Student: The target is stage III sporulation protein AB from Proteinivoraceae: MFKLVGAVCIVFATSSYGFQKAKNFRNRTEELRLFQDGLSMLQTEVTYGLTPLPEALRKIGKIVKAPVGDFFQEVFSKLMRGDGNLFTSYWDETLDSFPTALNQEDKEIIRNLGYSLGRSSVSEQKKHIDITLKQLYTAERESKEQCAKNEKMWKYLGFFSGLALVLVLL

The starting binder is this nanobody: QVQLVESGGGLVQAGGSLRLSCAASRSIFSLLIMGWYRQAPGKQRELVADITSDGRTNYADSVKGRFTIARDNAKNTAYLQMNSLKPEDTAVYYCNAQPEDGPFNLLWGQGTQVTVSS

The two are predicted to dock like this:
């Protein structure tokens, strides 16, 4: 009885880990797409609409789905604190703390944009957003390929590694 | 560097009027988007009104028809005329400035208290 309960717990734990790894591949792809949506909206609001920065971020944060919408909402909330920090500080602090499936290369693409937005004119910001959108599109295509290759593998690896471990310990 | 100084806040009865002023310390005022935000206790700051360098205005729905934003580039000052004040307008009012063509940087004033008694 106790060995069977332990075996079920081990297989459940390793299967849950495998499913979470598989889900991270799907989540990364979705988050990369959501960032492209949010940054396209930011470009439209800033370059064509001349929308003040706080209103642009608030609007995007409401429209774009979590967790990426929450990123833009948190940058907006930090701006509204009125503590006089630089935009890049709010951007980087939020990027480093929000829950995300993005990898470090993905985050560096987004970090570099925040630096440019905090130091550039509107015409240069448009160029930097265009470059960033191309970089995120490339990362999204790569993530779809990785998802297609790896999602089922991680699910099966989690389950069968747990089963194998139980058999060894018996 | 641009410094923003608000004035004109105070206590007023419901239905009354106040005029807020925000003076900027530098002559580049004509290149700025000027705005007024307010923060009630326990709430996040919210937009009240803004005005672009060329005079285009935008108002929150809750204040349309009662508040008027204006700018005087010769005096480097933005004004918020608040008419028909309601108790729900009670908040700290903050001026802000943002370059119209420039980096994503936001400047805030110190805030001025507006209290509307019922």
């Amino acid at each position: 009885m106790f060995k069977l309960v332990g075996a079920v717990c081990i297989v459940f734990a390793t299967s849950s880990y495998g499913f979470q790894k598989a889900k991270n591949f799907r989540n990364r792809t979705e988050e990369l797409r959501l960032f492209q949506d949010g940054l396209s909206m930011l470009q439209t609001e800033v370059t064509y609409g001349l929308t003040p920065l706080p209103e642009a971020l608030r609007k995007i944060g409401k429209i774009v789905k979590a967790p990426v919408g929450d990123f833009f909402q948190e940058v907006f909330s930090k701006l509204m604190r009125g503590d006089g920090n630089l935009f890049t500080s709010y951007w980087d602090e939020t990027l480093d703390s929000f829950p995300t499936a993005l990898n470090q290369e993905d985050k560096e693409i987004i970090r570099n944009l925040g630096y440019s937005l905090g130091r550039s004119s509107v015409s240069e910001q448009k160029k930097h957003i265009d470059i960033t959108l191309k970089q995120l599109y490339t990362a999204e295509r790569e993530s779809k390929e990785q998802c297609a290759k790896n999602e089922k593998m991680w699910k099966y690896l989690g389950f069968f590694s747990g089963l194998a471990l139980v058999l060894v310990l018996l | 560097q641009v410094q923003l100084v608000e004035s004109g806040g105070g206590l007023v009865q419901a239905g009354g009027s106040l005029r807020l002023s925000c003076a900027a310390s530098r002559s580049i005022f004509s290149l700025l988007i000027m705005g007024w935000y307010r923060q009630a206790p326990g709430k996040q700051r919210e937009l009240v009104a803004d005005i672009t360098s060329d005079g285009r205005t935008n108002y929150a729905d809750s204040v349309k028809g009662r508040f008027t934003i204006a700018r005087d580039n010769a005096k480097n000052t933005a004004y918020l005329q608040m008419n028909s004040l309601k108790p729900e307008d009670t908040a700290v009012y903050y001026c802000n400035a943002q370059p119209e063509d420039g980096p994503f940087n936001l400047l805030w004033g110190q805030g001025t208290q507006v209290t509307v008694s019922s």

How does it sit on the target?

Tutor: Every structure and binding outcome here is computed, not measured. Numbering runs sequentially along each chain, without an antibody scheme.

The binder's CDR3 loop sets F104 among target L42, V46, L53, F87, L117 and Q125. Binder I33 in CDR1, D50 in CDR2 and Q98 in CDR3 gather around target P52, while framework residues Y37, R45 and W108 meet target M80. This is our first template, the design that mutations build on until a better one replaces it.

Student: What do Q98→T and P103→L do to affinity?

Tutor: They are predicted to leave it about the same, so the template stays. Binder position 103 trades target G118 and R119 for the hydrophobic V46, L50 and V122. But T98 loses the hydrogen bond to target L53's backbone, and other CDR3 hydrogen bonds go too, so gains and losses may cancel.

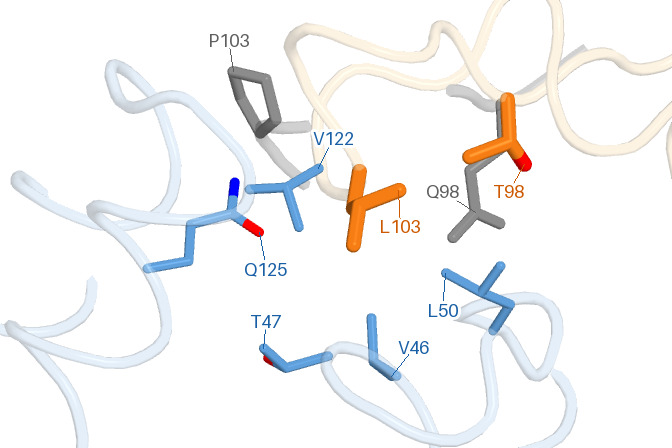
P103→L and Q98→T near target V46, L50 and V122, with the old binder overlaid on the new pose, old side chains gray, new ones orange and target residues blue. These views use one predicted model apiece and draw its polar contacts as dashes; the text goes by what most predictions agree on, which may be fewer bonds.

Student: Is a design with F29→S, D101→E and P103→L worth synthesizing for tighter binding?

Tutor: Likely yes, by the prediction, and it becomes the template. L103 rests against target V46, V122 and Q125 and forms a backbone hydrogen bond with target S120. Leucine has the backbone NH that proline lacks, which may help, though no mutation is isolated. E101 gives up aspartate's bond to target V122, and position 29 has no lasting contact either way.

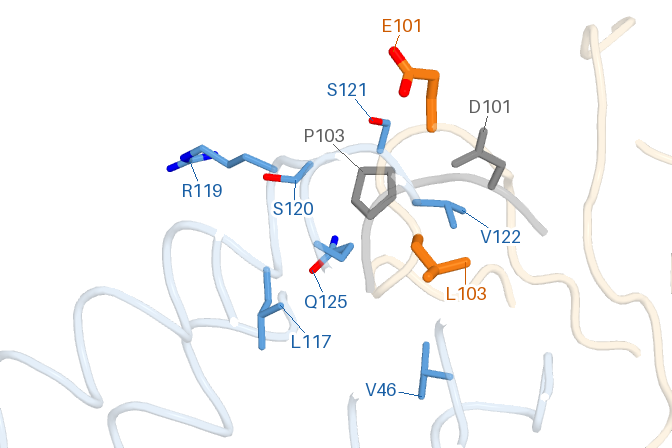
P103→L and D101→E near target V46, S120, V122 and Q125.

Student: Rate I33→L with D50→N as positive, negative or null for affinity.

Tutor: Negative, most likely, as modelled, so neither is kept. N50 gains a hydrogen bond to target L50's backbone, but binder positions 32 and 33 both lose contact with that leucine. Either mutation could be responsible.

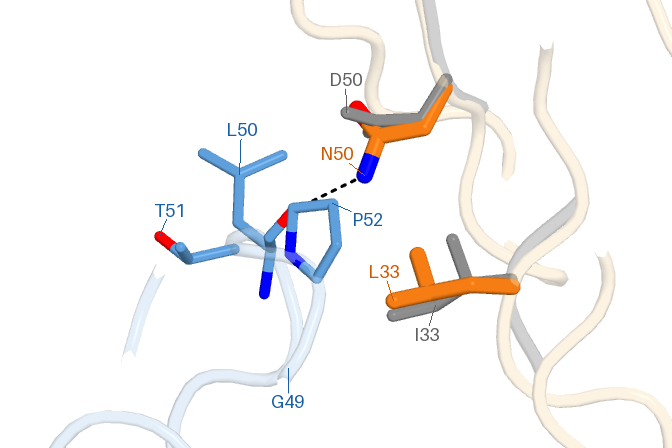
I33→L and D50→N near target L50 and P52.

Student: Do L32→I, T52→F and R56→V make the binder less effective?

Tutor: Yes, its predicted binding is far weaker. In CDR2, F52 now leans on target L50, but I32 leaves that residue, V56 makes no stable contact, and binder D50 loses target P52. The bulky ring may displace its neighbours.

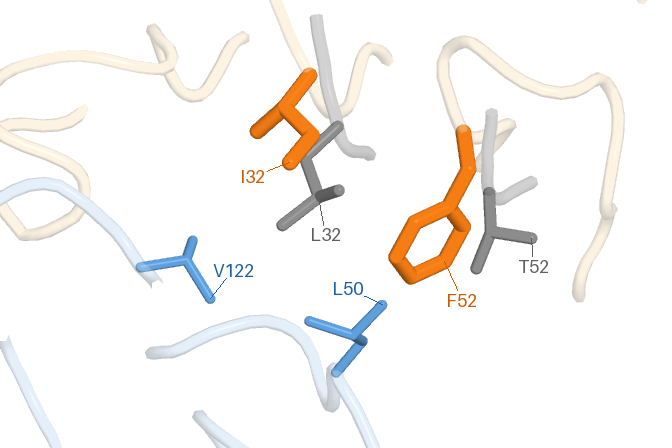
L32→I and T52→F near target L50 and V122.

Student: Tell me whether L103→Y with N105→P binds better or worse than the template.

Tutor: Far worse, in the prediction. The template has L103 against hydrophobic target residues and N105 bonded to target G118's backbone. The new design cannot be placed reliably, so its contacts explain nothing, although proline might distort CDR3.

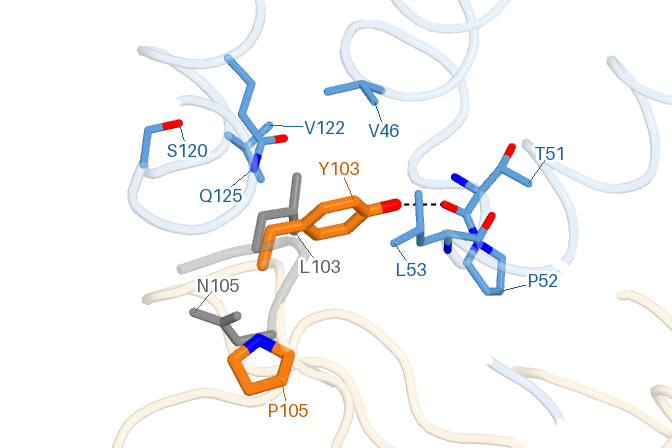
L103→Y and N105→P with target V46, L53, S120 and V122.

Student: Relative to the template, is T52→S with G102→D tighter or looser?

Tutor: Neither; computed affinity is about equal, and the template stays. Binder T52 only grazed target L50, so it had little to lose. D102 brushes target G118 and S120 and drops glycine's backbone bond to S120, with no evident net cost.

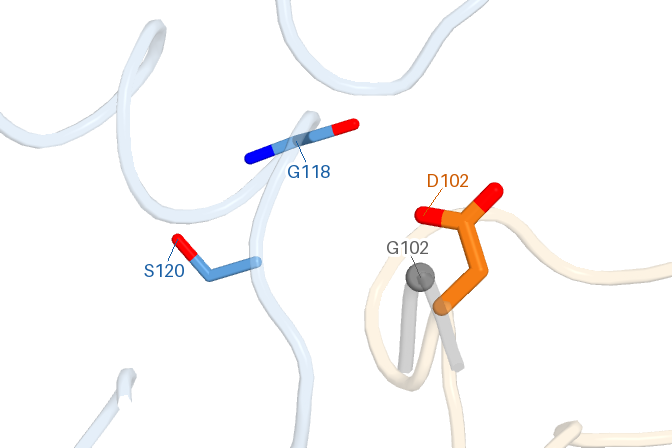
G102→D near target G118 and S120.

Student: What happens to affinity with I33→Y, Q98→T and N105→D?

Tutor: It is predicted to fall. Y33 adds hydrogen bonds to the backbone of target L50 and T51, and binder position 105 switches its bond from target G118 to F87. Meanwhile T98 lets go of target L53, and binder L32 of target L50. The new bonds apparently do not compensate.

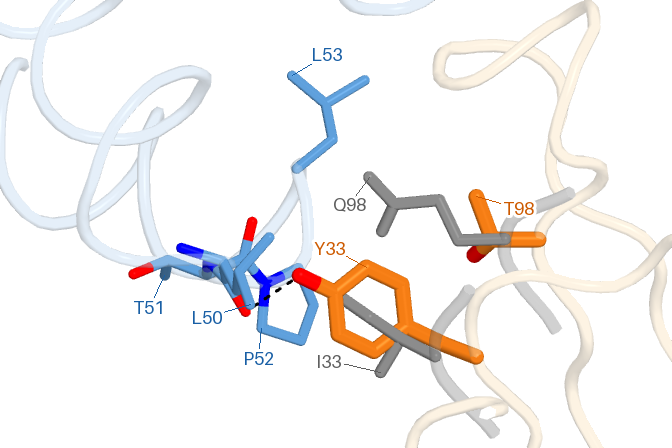
I33→Y and Q98→T near target L50, T51, P52 and L53.

Student: Would R56→I with F104→E be worth making for tighter binding?

Tutor: No, it is expected to bind far worse. I56 loses only a glancing contact, but E104 abandons phenylalanine's hydrophobic pocket and hydrogen-bonds to target F87, T88 and G118 instead. Burying a charge is costly, which probably explains the move.

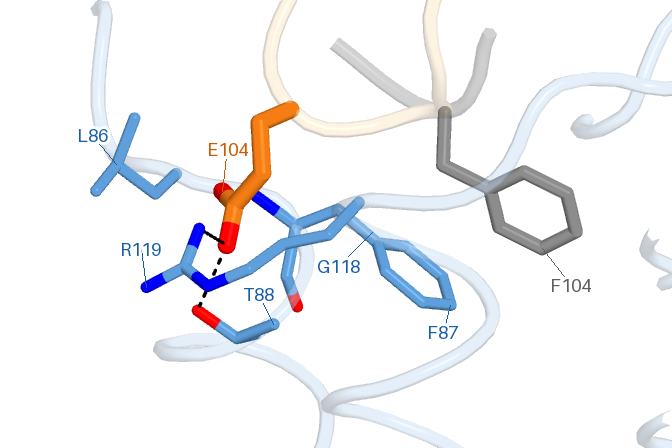
F104→E near target F87, T88 and G118, with the old binder overlaid on the new pose.

Student: Is L32→A with G102→N positive, negative or null?

Tutor: Most likely positive for predicted affinity, and this becomes the template. N102 replaces glycine's backbone bond to target S120 with hydrogen bonds to target Q125 and the G118 backbone. A32 hardly reaches target L50, but binder L103 now touches it, and binder W108 bonds to target L79's backbone. Asparagine's amide plausibly suits this polar spot, though the two mutations cannot be separated.

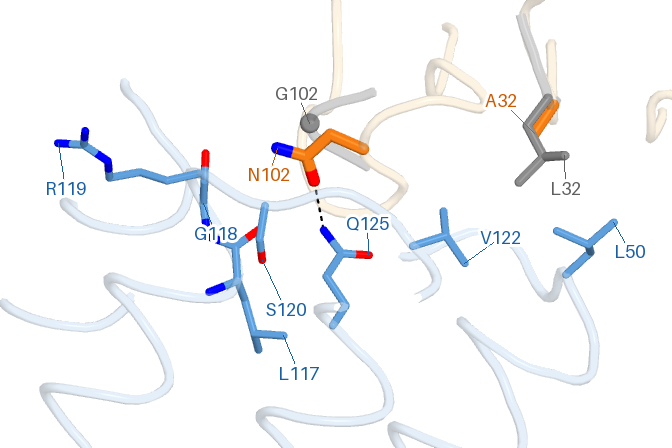
G102→N and L32→A near target L50, G118 and Q125.

Student: Do I33→A and Q98→T render the binder less effective?

Tutor: No, it is modelled as about equally effective, and the template stays. A33 keeps target P52 but loses L50, while T98 loses target P52 and L53. The contacts do not explain why this costs so little.

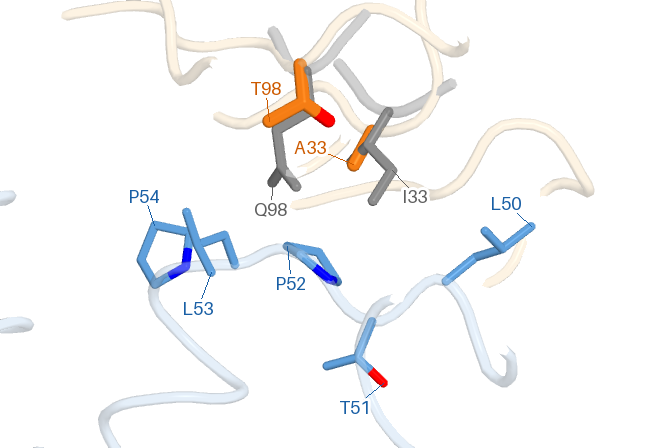
I33→A and Q98→T near target L50, P52 and L53.

Student: Do I33→L, R56→M and L103→I leave binding better or worse?

Tutor: Worse, as computed. M56 loses arginine's hydrogen bond to target G49's backbone, L33 loses target L50, and I103 keeps target V46 but not L50 or V122. These losses may add up.

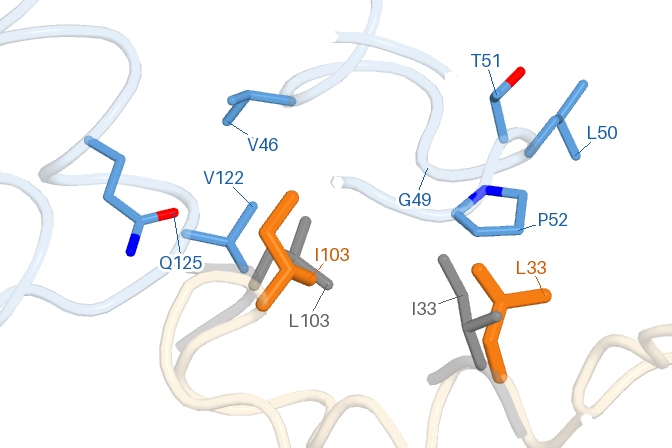
L103→I and I33→L near target V46, L50, P52 and V122.

Student: Is the design with Q98→T and L103→R a tighter or a looser binder?

Tutor: Neither; predicted affinity roughly matches the template, which stays. T98 again loses its contacts. R103 still lies against target V46 and V122 and adds hydrogen bonds to the backbone of target V46, T47 and G49. Arginine's long stem may stand in for leucine while its tip reaches the backbone.

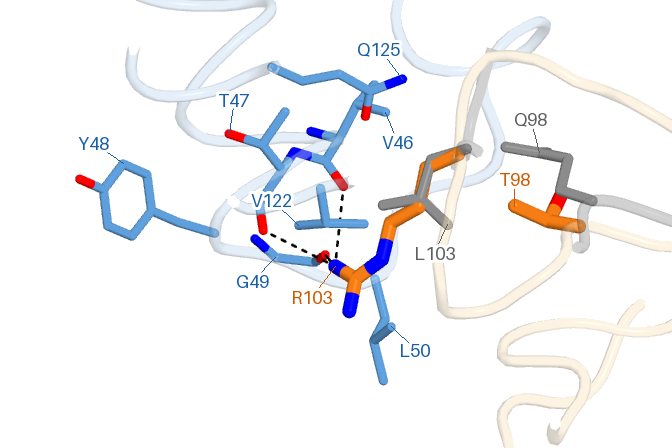
L103→R and Q98→T near target V46, T47, G49 and V122.

Student: How do I33→L and L103→Y affect affinity?

Tutor: They reduce it, in the prediction. Y103 shifts from target L50 and V122 toward E45 and L53, bonding to target T51's backbone. L33 again loses target L50, and binder R56 loses its bond to target G49. Both mutations have appeared in poorer designs, so neither can be singled out.

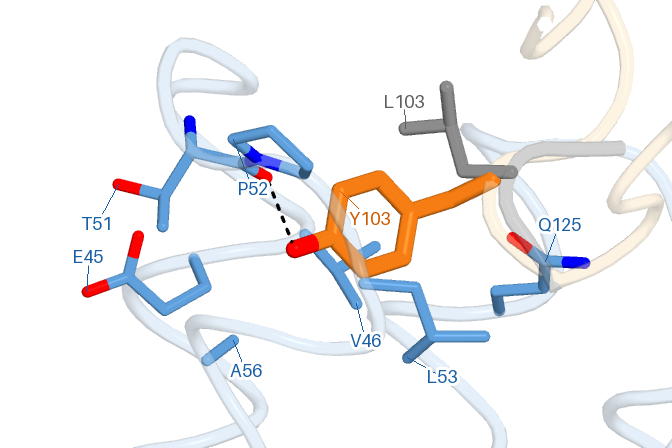
L103→Y near target E45, V46, T51 and L53.

Student: For tighter binding, is I33→P with N102→Y and L103→F worth synthesizing?

Tutor: No, it is predicted to bind worse. Y102 rests on target R119 but gives up asparagine's hydrogen bonds, a plausible cost. F103 keeps target V46 and V122, while both it and P33 lose target L50.

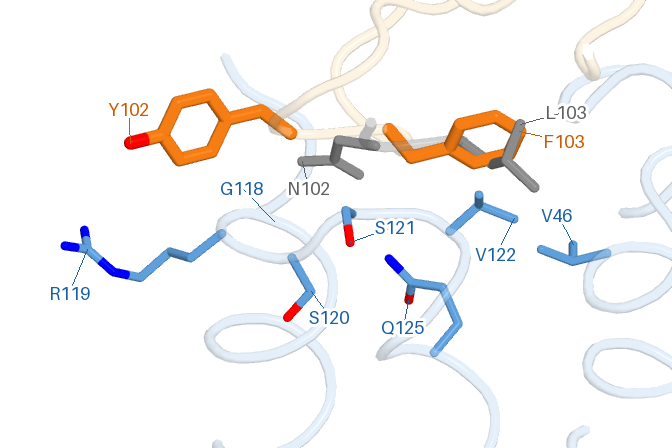
L103→F and N102→Y near target V46, R119, V122 and Q125.

Student: How would you rate Q98→L with F104→M for affinity?

Tutor: Strongly negative, most likely, as modelled. L98 loses the bond to target L53. M104 still reaches target L53, F87 and L117, but no longer L42, V46 or Q125. Since other designs tolerate losing the Q98 bond, an underfilled pocket is the likelier cause.

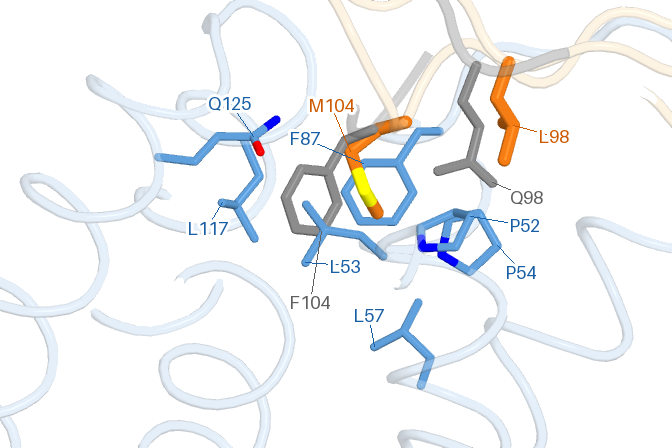
F104→M and Q98→L near target P52, L53, F87 and L117.

Student: Which design is best overall?

Tutor: The one carrying F29→S, L32→A, D101→E, G102→N and P103→L. It is predicted to bind far better than the start, with moderate confidence in its interface: QVQLVESGGGLVQAGGSLRLSCAASRSISSLAIMGWYRQAPGKQRELVADITSDGRTNYADSVKGRFTIARDNAKNTAYLQMNSLKPEDTAVYYCNAQPEENLFNLLWGQGTQVTVSS

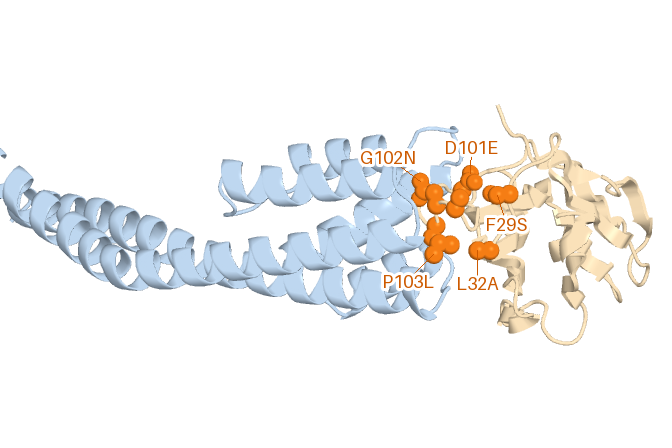
The final complex, with the target pale blue, the binder pale orange and side chains that differ from the start as orange spheres.

Student: So what does this target want from a binder?

Tutor: The predictions favor phenylalanine at binder position 104, filling the pocket lined by target L42, V46, L53, F87 and L117. Beside it they favor a hydrogen-bonding asparagine at 102 and leucine at 103, against target V46, L50 and V122, though arginine seems tolerated there. Binder I33 and R56 hold the target's G49 to P52 stretch, while binder Y37, R45, L106 and W108 cover target P54, L79 and M80. Binder Q98 looks less essential than its contacts suggest.

The predictions argue against glutamate or methionine at 104, and designs with an aromatic residue at 103, or leucine, tyrosine or proline at 33, also fare worse. Because the mutations come in groups, these preferences are inferences. Overall, the predictions favor adding hydrogen bonds only while the hydrophobic anchor stays in place.